The starting design was a 125-residue nanobody that sat with its CDR2 and CDR3 loops against a CcdB family protein from an unclassified Nitrospirillum. All structures and outcomes here were computed from models of the interface, not measured.

Target sequence: MAQLDLYCLPRRPGFILEVQANLLIGLSTAAVVPLLPQQADLRILERLNPVFNIDGIVHVMLTQSIATVPRKELGPPVSSLNSQHYFDVINALDMLISGS

Starting nanobody: QVQLVESGGGSVQAGGSLRLSCVASGDTLSGYDVGWFRQAPGKEREGVAALYGSSGKSYYADSVKGRFTVSLDNAKNTVYLQMNSLKPEDTALYYCAAKEAPRRGIVYRAEWNYWGQGTQVTVSA

Folding the sequences together gives this model.
Amino acid sequence: MAQLDLYCLPRRPGFILEVQANLLIGLSTAAVVPLLPQQADLRILERLNPVFNIDGIVHVMLTQSIATVPRKELGPPVSSLNSQHYFDVINALDMLISGS
Amino acid sequence: QVQLVESGGGSVQAGGSLRLSCVASGDTLSGYDVGWFRQAPGKEREGVAALYGSSGKSYYADSVKGRFTVSLDNAKNTVYLQMNSLKPEDTALYYCAAKEAPRRGIVYRAEWNYWGQGTQVTVSA
Repeated sequence: MAQLDLYCLPRRPGFILEVQANLLIGLSTAAVVPLLPQQADLRILERLNPVFNIDGIVHVMLTQSIATVPRKELGPPVSSLNSQHYFDVINALDMLISGS
Repeated sequence: QVQLVESGGGSVQAGGSLRLSCVASGDTLSGYDVGWFRQAPGKEREGVAALYGSSGKSYYADSVKGRFTVSLDNAKNTVYLQMNSLKPEDTALYYCAAKEAPRRGIVYRAEWNYWGQGTQVTVSA
């Protein structure tokens, strides 16, 4: 378990992205953000909602839907977002939190 | 299309400093997010520092915070990485990268599209 780990969404396409800092991984909760396959009806706010290609399918990071889950409910990760995307994830979170 | 050429790599002893440069041609970097990445042998390529054009904000890997600084000189169309207090663990091939910054009505891709060829940094104990 680590920052940028991907977990399957239950009963739908897409992932849960762990955004919790690695320093804080020992907490019993994890901050997570949905990554959903891009669809025509999905509203995208430029910097807030970067898109990533995962297994050939474009996914949208829905940063505004950030949530906290009990870590025990995540199970094992199925994959990780490539570490090259770290800054884009942080840039989106910074937009959510600071607005600037 | 933008093309990126890195320079400034070399060998230095631990505690030393280097300044990497990345000169862009074909387009101005003011409309781009720019960043530095590195890859040590046998390891995955990792982000070192990035400067996001739309916000003006810079971000750093935890391993380099306080030691490295990214900056952009728009007049010279050049992004820099100032590397201070270098450690043997910083030894890697360093790449400059860019992607188009977010624009209104355009899907923001998180994929870094433009890459330089890399410049080697070697830090000896």

Residues are numbered sequentially along each chain, not by an antibody scheme. CDR2 covered a helical stretch of the target from F87 to D94, using A50, Y52, K57 and Y59. In CDR3, Y108 and A110 hydrogen-bonded backbone to backbone with the target's strand residue V51, and K99 formed a salt bridge with target D88. Framework residues F37, R45 and W115 met target S83 and Q84.

Round 1 combined Y52W in CDR2 with K99N and R104S in CDR3, and this variant was predicted to bind less favorably than the starting design. Y52 had lain against target F87, D88 and N91 and hydrogen-bonded to D88, while K99N removed a charge paired with that same aspartate. Either change may have mattered, but the variant could not be placed reliably, and it was dropped.

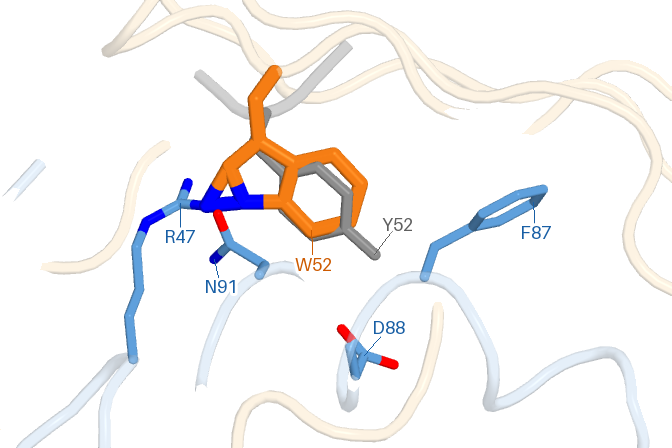
Y52W beside target R47, F87, D88 and N91, with the old side chain gray, the new one orange and the target's residues blue. Only one of the repeated predictions is pictured each time, with dashes for its possible hydrogen bonds; the description keeps to bonds found in a majority of the models.

Round 2 tried Y52H, R104Y and A110G, and the model suggested that they greatly hindered recognition of the target. The edits shrank two side chains that had rested on target D88, at positions 52 and 110. Without a dependable pose, no one edit could be blamed, and the starting design stayed.

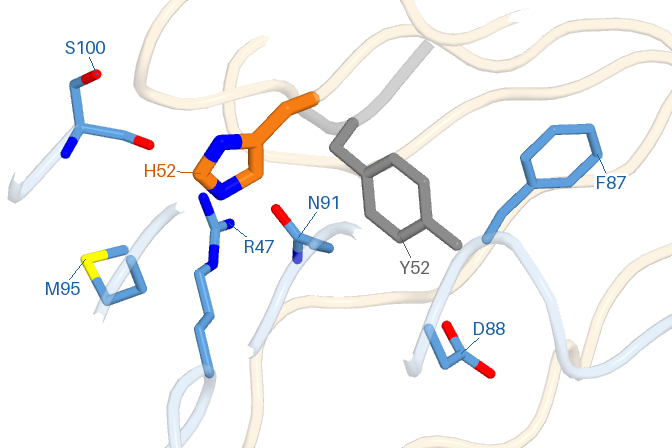
Y52H with target F87, D88, N91 and nearby residues.

In round 3, Y52F, R104P and R109Y were predicted to boost affinity, and this variant became the running best. Binder F52 gave up the tyrosine's hydrogen bonds but kept its ring against target F87, D88 and N91. P104 only grazed target E46, where R104 had made a backbone hydrogen bond, and Y109 lay on target V51 as arginine had. Binder Y108 gained contacts with target R47, D88 and N91, so better seating of CDR3 may have helped, though the credit belonged to the set.

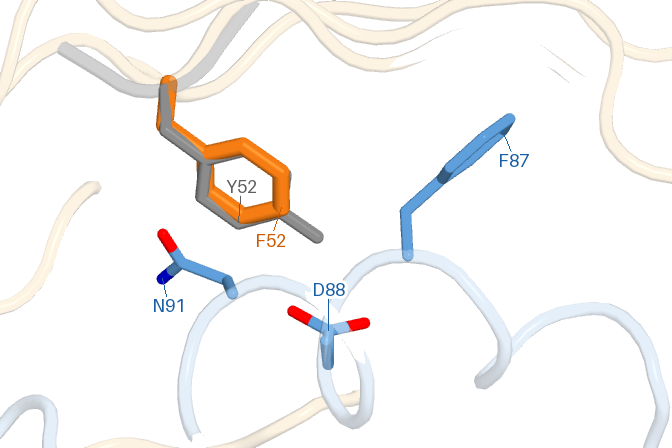
Y52F with target F87, D88 and N91.

Round 4 introduced S54Y in CDR2 with A110G and E111D in CDR3, and their computed effect on binding was strongly detrimental. Position 54 made no lasting contact either way, and position 111 still only brushed target H85. Glycine at 110 kept the backbone bond to target V51 but lost alanine's contacts with target F52, H85 and D88. The set was discarded.

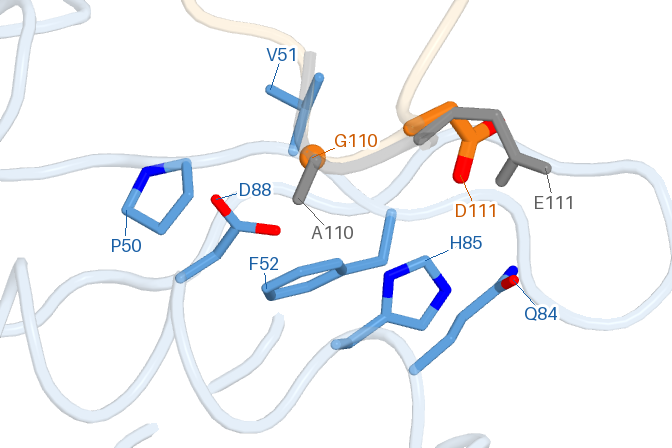
A110G and E111D with target V51, F52, H85, D88 and their neighbors.

In round 5, the binder bearing A110G alone underperformed the running best in the predictions. G110 barely reached target V51, F52, H85 and D88, and binder Y108 lost contacts with target E46, R47 and N91. Alanine's methyl group probably filled a small space and restrained the loop, which glycine would leave freer to move. Alanine was kept.

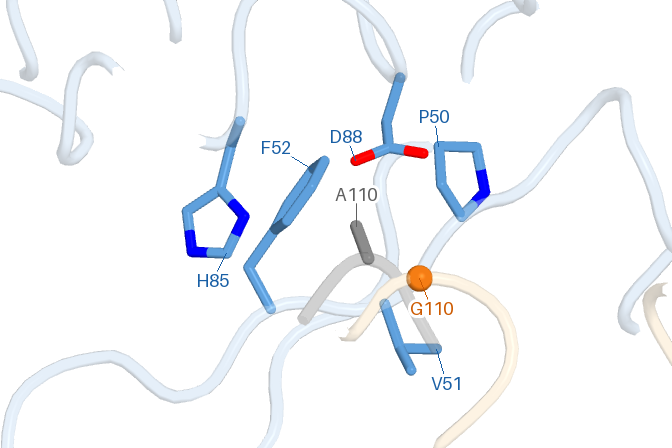
A110G with target P50, V51, F52, H85 and D88.

Carrying the CDR2 edit K57N, the modelled complex of round 6 appeared less stable than the running best. Lysine had lain against target D94 and S100, forming a salt bridge with the aspartate. Asparagine hydrogen-bonded to both, but a shorter, neutral side chain apparently could not replace the charge pair. K57 stayed.

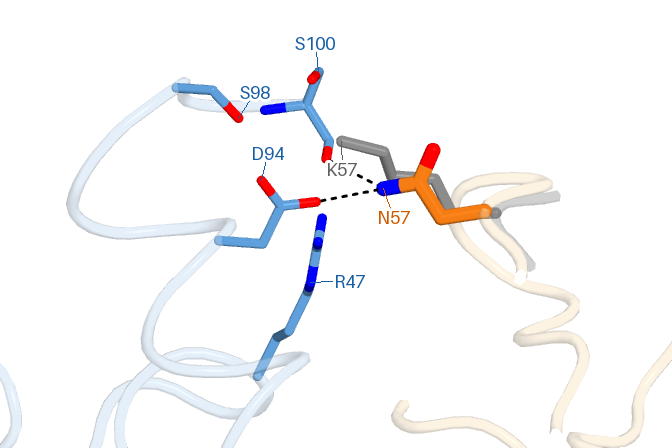
K57N with target R47, D94, S98 and S100.

Round 7 combined S54Y, I106E and A110G, and simulations predicted that the variant would bind about as favorably as the running best, which it did not replace. Y54 found no steady partner, and CDR3 position 106 still skimmed target E46. G110 held its backbone bonds to target V51 and H85 without alanine's packing. Since A110G alone had hurt, a companion edit may have offset it.

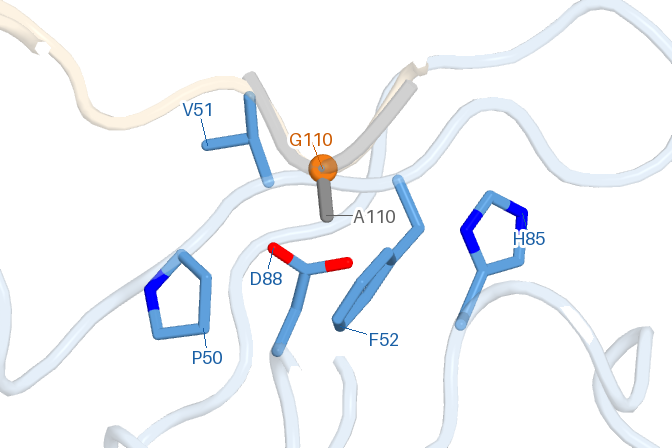
A110G among target P50, V51, F52, H85 and D88.

Round 8 made the single binder edit F52H, which the model suggested greatly hindered recognition. Histidine still lay on target F87 and N91 and added a hydrogen bond to N91, but it no longer rested against D88. This site seemed to value a nonpolar ring over an extra hydrogen bond, perhaps because burying polar atoms costs them their bonds to water. Phenylalanine remained.

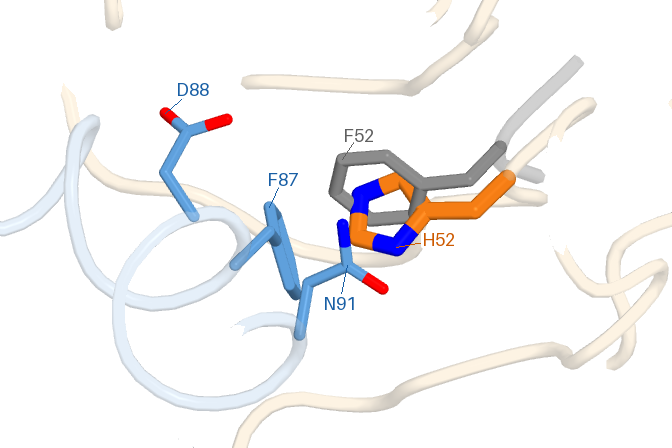
Binder F52H with target F87, D88 and N91.

In round 9, K57Y was predicted to compromise affinity severely and was rejected. The variant's placement was too uncertain to show what tyrosine touched. Like asparagine, however, it lacked a positive charge to pair with target D94, a plausible reason for both results.

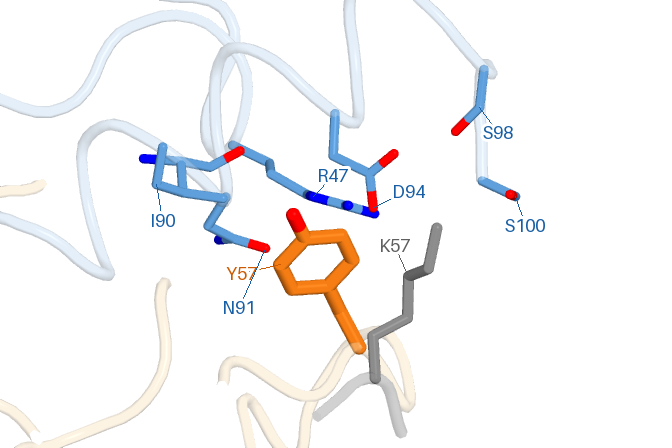
K57Y, laid onto the earlier design's pose, with target R47, D94, S100 and nearby residues.

Round 10 tested E111L, whose computed effect on binding was strongly detrimental, so glutamate stayed. It had only brushed target H85, and leucine made no lasting contact, so direct interactions explained little. Nearby, though, binder V107 and Y108 lost their packing and backbone bond, respectively, with target V51. The edit may have disturbed how CDR3 lay along the strand.

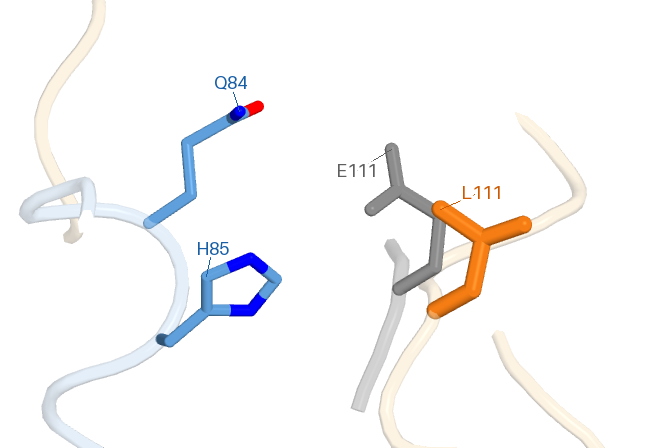
E111L with target Q84 and H85.

In round 11, the binder bearing S55W in CDR2 outperformed the running best in the predictions and took its place. Serine had scarcely reached target R47, N91 and S100, whereas tryptophan settled against R47 and N91. Its broad ring suits the flat ends of arginine and asparagine side chains and probably filled unused space. In CDR3, E111 and W112 also gained hydrogen bonds to target N53 and Q84, while Y108 lost its bond to target N91.

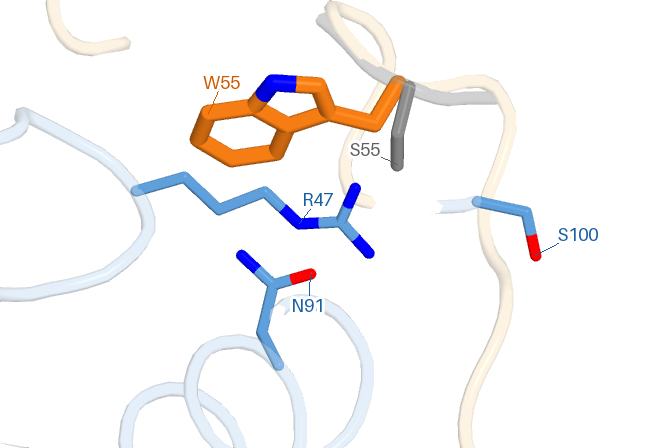
S55W with target R47, N91 and S100.

Carrying I106E, the modelled complex of round 12 appeared more stable than the running best, and the edit was kept. Both side chains merely skimmed target E46, so their own contacts did not explain the gain. Elsewhere, binder Y108 recovered its hydrogen bond to target N91, and framework W115 returned to target Q84. A water-friendly residue at this margin may have helped indirectly, which would also fit round 7.

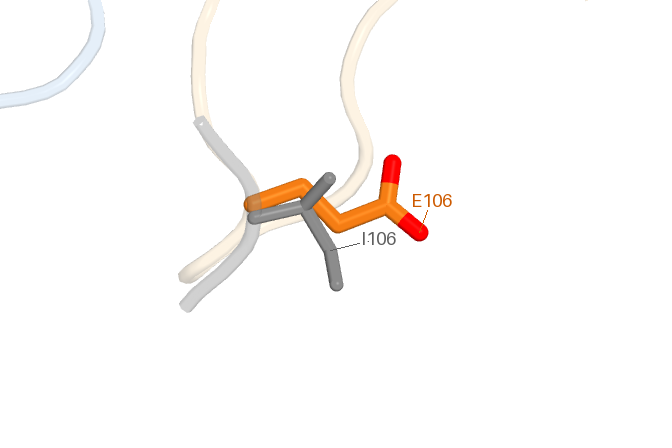
I106E, with no target residue close enough to be drawn.

Round 13 made the CDR3 edit Y108L, and in simulations the variant was predicted to bind far less favorably than the running best. Tyrosine had pressed against target E46, R47, P50 and D88 while hydrogen-bonding to D88 and N91. Leucine retained only the contact with P50 and the backbone bond to target V51. Lacking the ring and hydroxyl, it apparently could not bridge the target's loop and helix, and Y108 stayed.

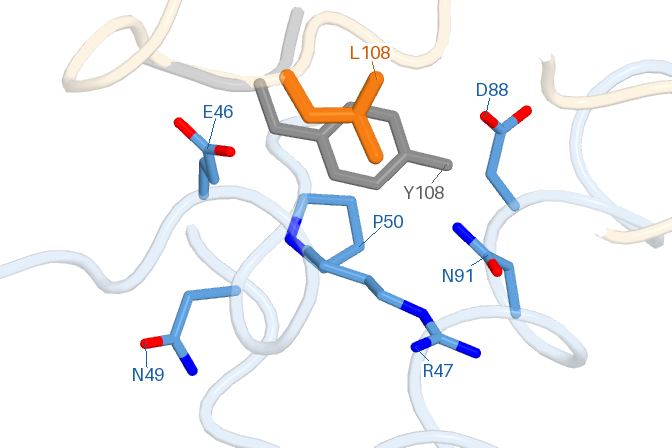
Y108L with target E46, R47, N49, P50, D88 and N91.

Round 14 tried Y59V in CDR2, which the model suggested hindered recognition. Valine preserved the hydrophobic contacts with target F87 and I90 but lost tyrosine's hydrogen bonds to target R47, N91 and D94. This mixed surface seemed to call for both a nonpolar body and a polar tip, and tyrosine was retained.

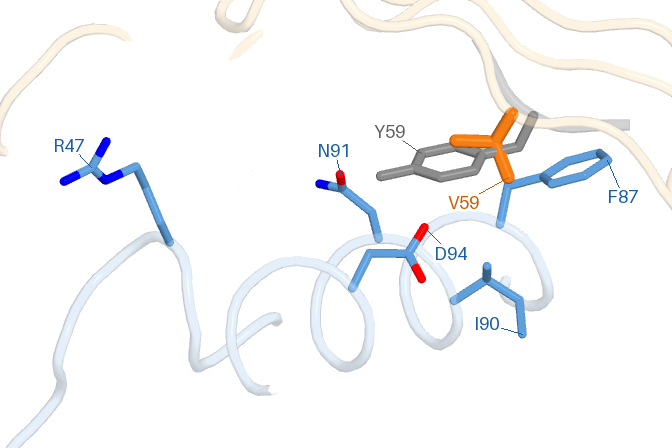
Y59V with target R47, F87, I90, N91 and D94.

In round 15, the binder edits F52Y, E106Q and E111G were together predicted to compromise affinity severely and were dropped. Y52 regained hydrogen bonds to target D88 but no longer packed against it, and Q106 remained at the fringe of target E46. G111 exchanged glutamate's hold on target N53 for a backbone bond to D88. The loss fitted earlier results at these positions but could not be assigned to one edit.

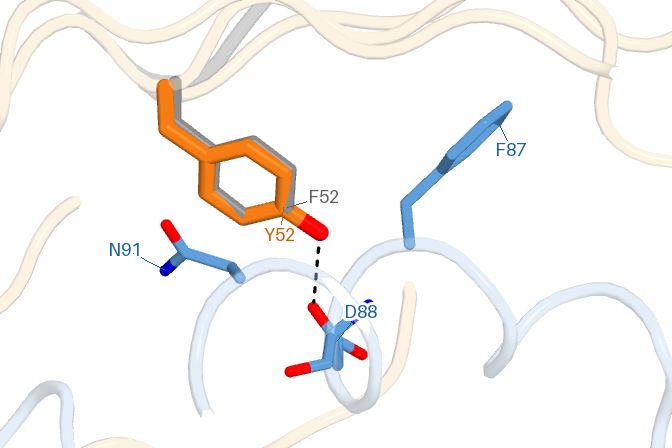
Binder F52Y with target F87, D88 and N91.

Round 16 tested W112L in CDR3, and its computed effect on binding was strongly detrimental. Tryptophan had rested on target Q84 and hydrogen-bonded to both Q84 and D88. Leucine, smaller and without a side-chain donor, hardly reached Q84. Binder Y108, A110 and E111 lost hydrogen bonds too, suggesting that W112 braced the loop. Tryptophan was kept.

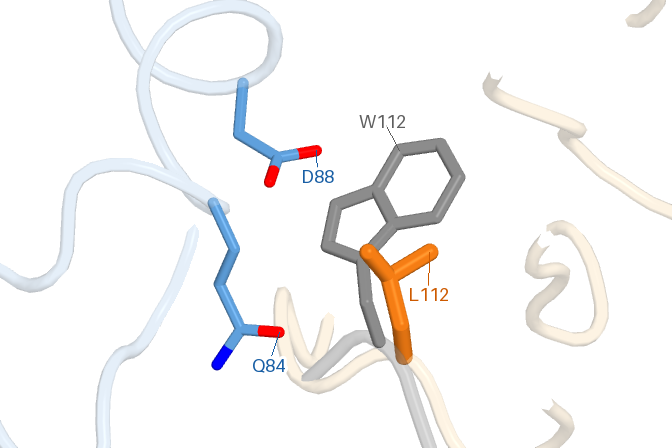
W112L with target Q84 and D88.

The best design overall came from round 12 and carried Y52F, S55W, R104P, I106E and R109Y. Its interface was modelled with confidence, and it was predicted to bind far better than the starting design.

Final nanobody: QVQLVESGGGSVQAGGSLRLSCVASGDTLSGYDVGWFRQAPGKEREGVAALFGSWGKSYYADSVKGRFTVSLDNAKNTVYLQMNSLKPEDTALYYCAAKEAPRPGEVYYAEWNYWGQGTQVTVSA

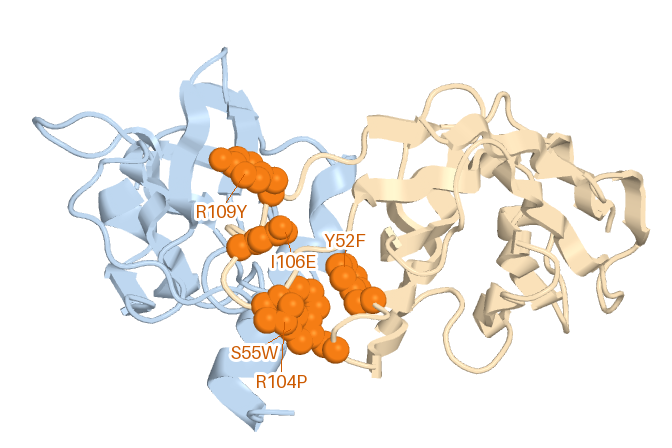
The whole final complex, with the target pale blue, the binder pale orange and the side chains that differ from the start as orange spheres.

Against this target, the predictions favored a binder that covered the helix with aromatic side chains while holding CDR3 along the strand at target V51. In CDR2, that meant a nonpolar phenylalanine at 52, a broad tryptophan at 55, a positively charged lysine at 57 facing target D94, and a tyrosine at 59 for both packing and hydrogen bonds. In CDR3, they favored tyrosine at 108 to span the target's loop and helix, a compact alanine at 110, tryptophan at 112 against target Q84, and glutamates at 106 and 111.

They disfavored replacing the rings at binder positions 59, 108 and 112 with smaller aliphatic side chains, removing the charge at 57, and introducing histidine at 52, leucine at 111 or, without compensation, glycine at 110. A new hydrogen bond was no guarantee of a predicted gain, and residues with little direct contact still mattered, probably through the way they set the loop against the target.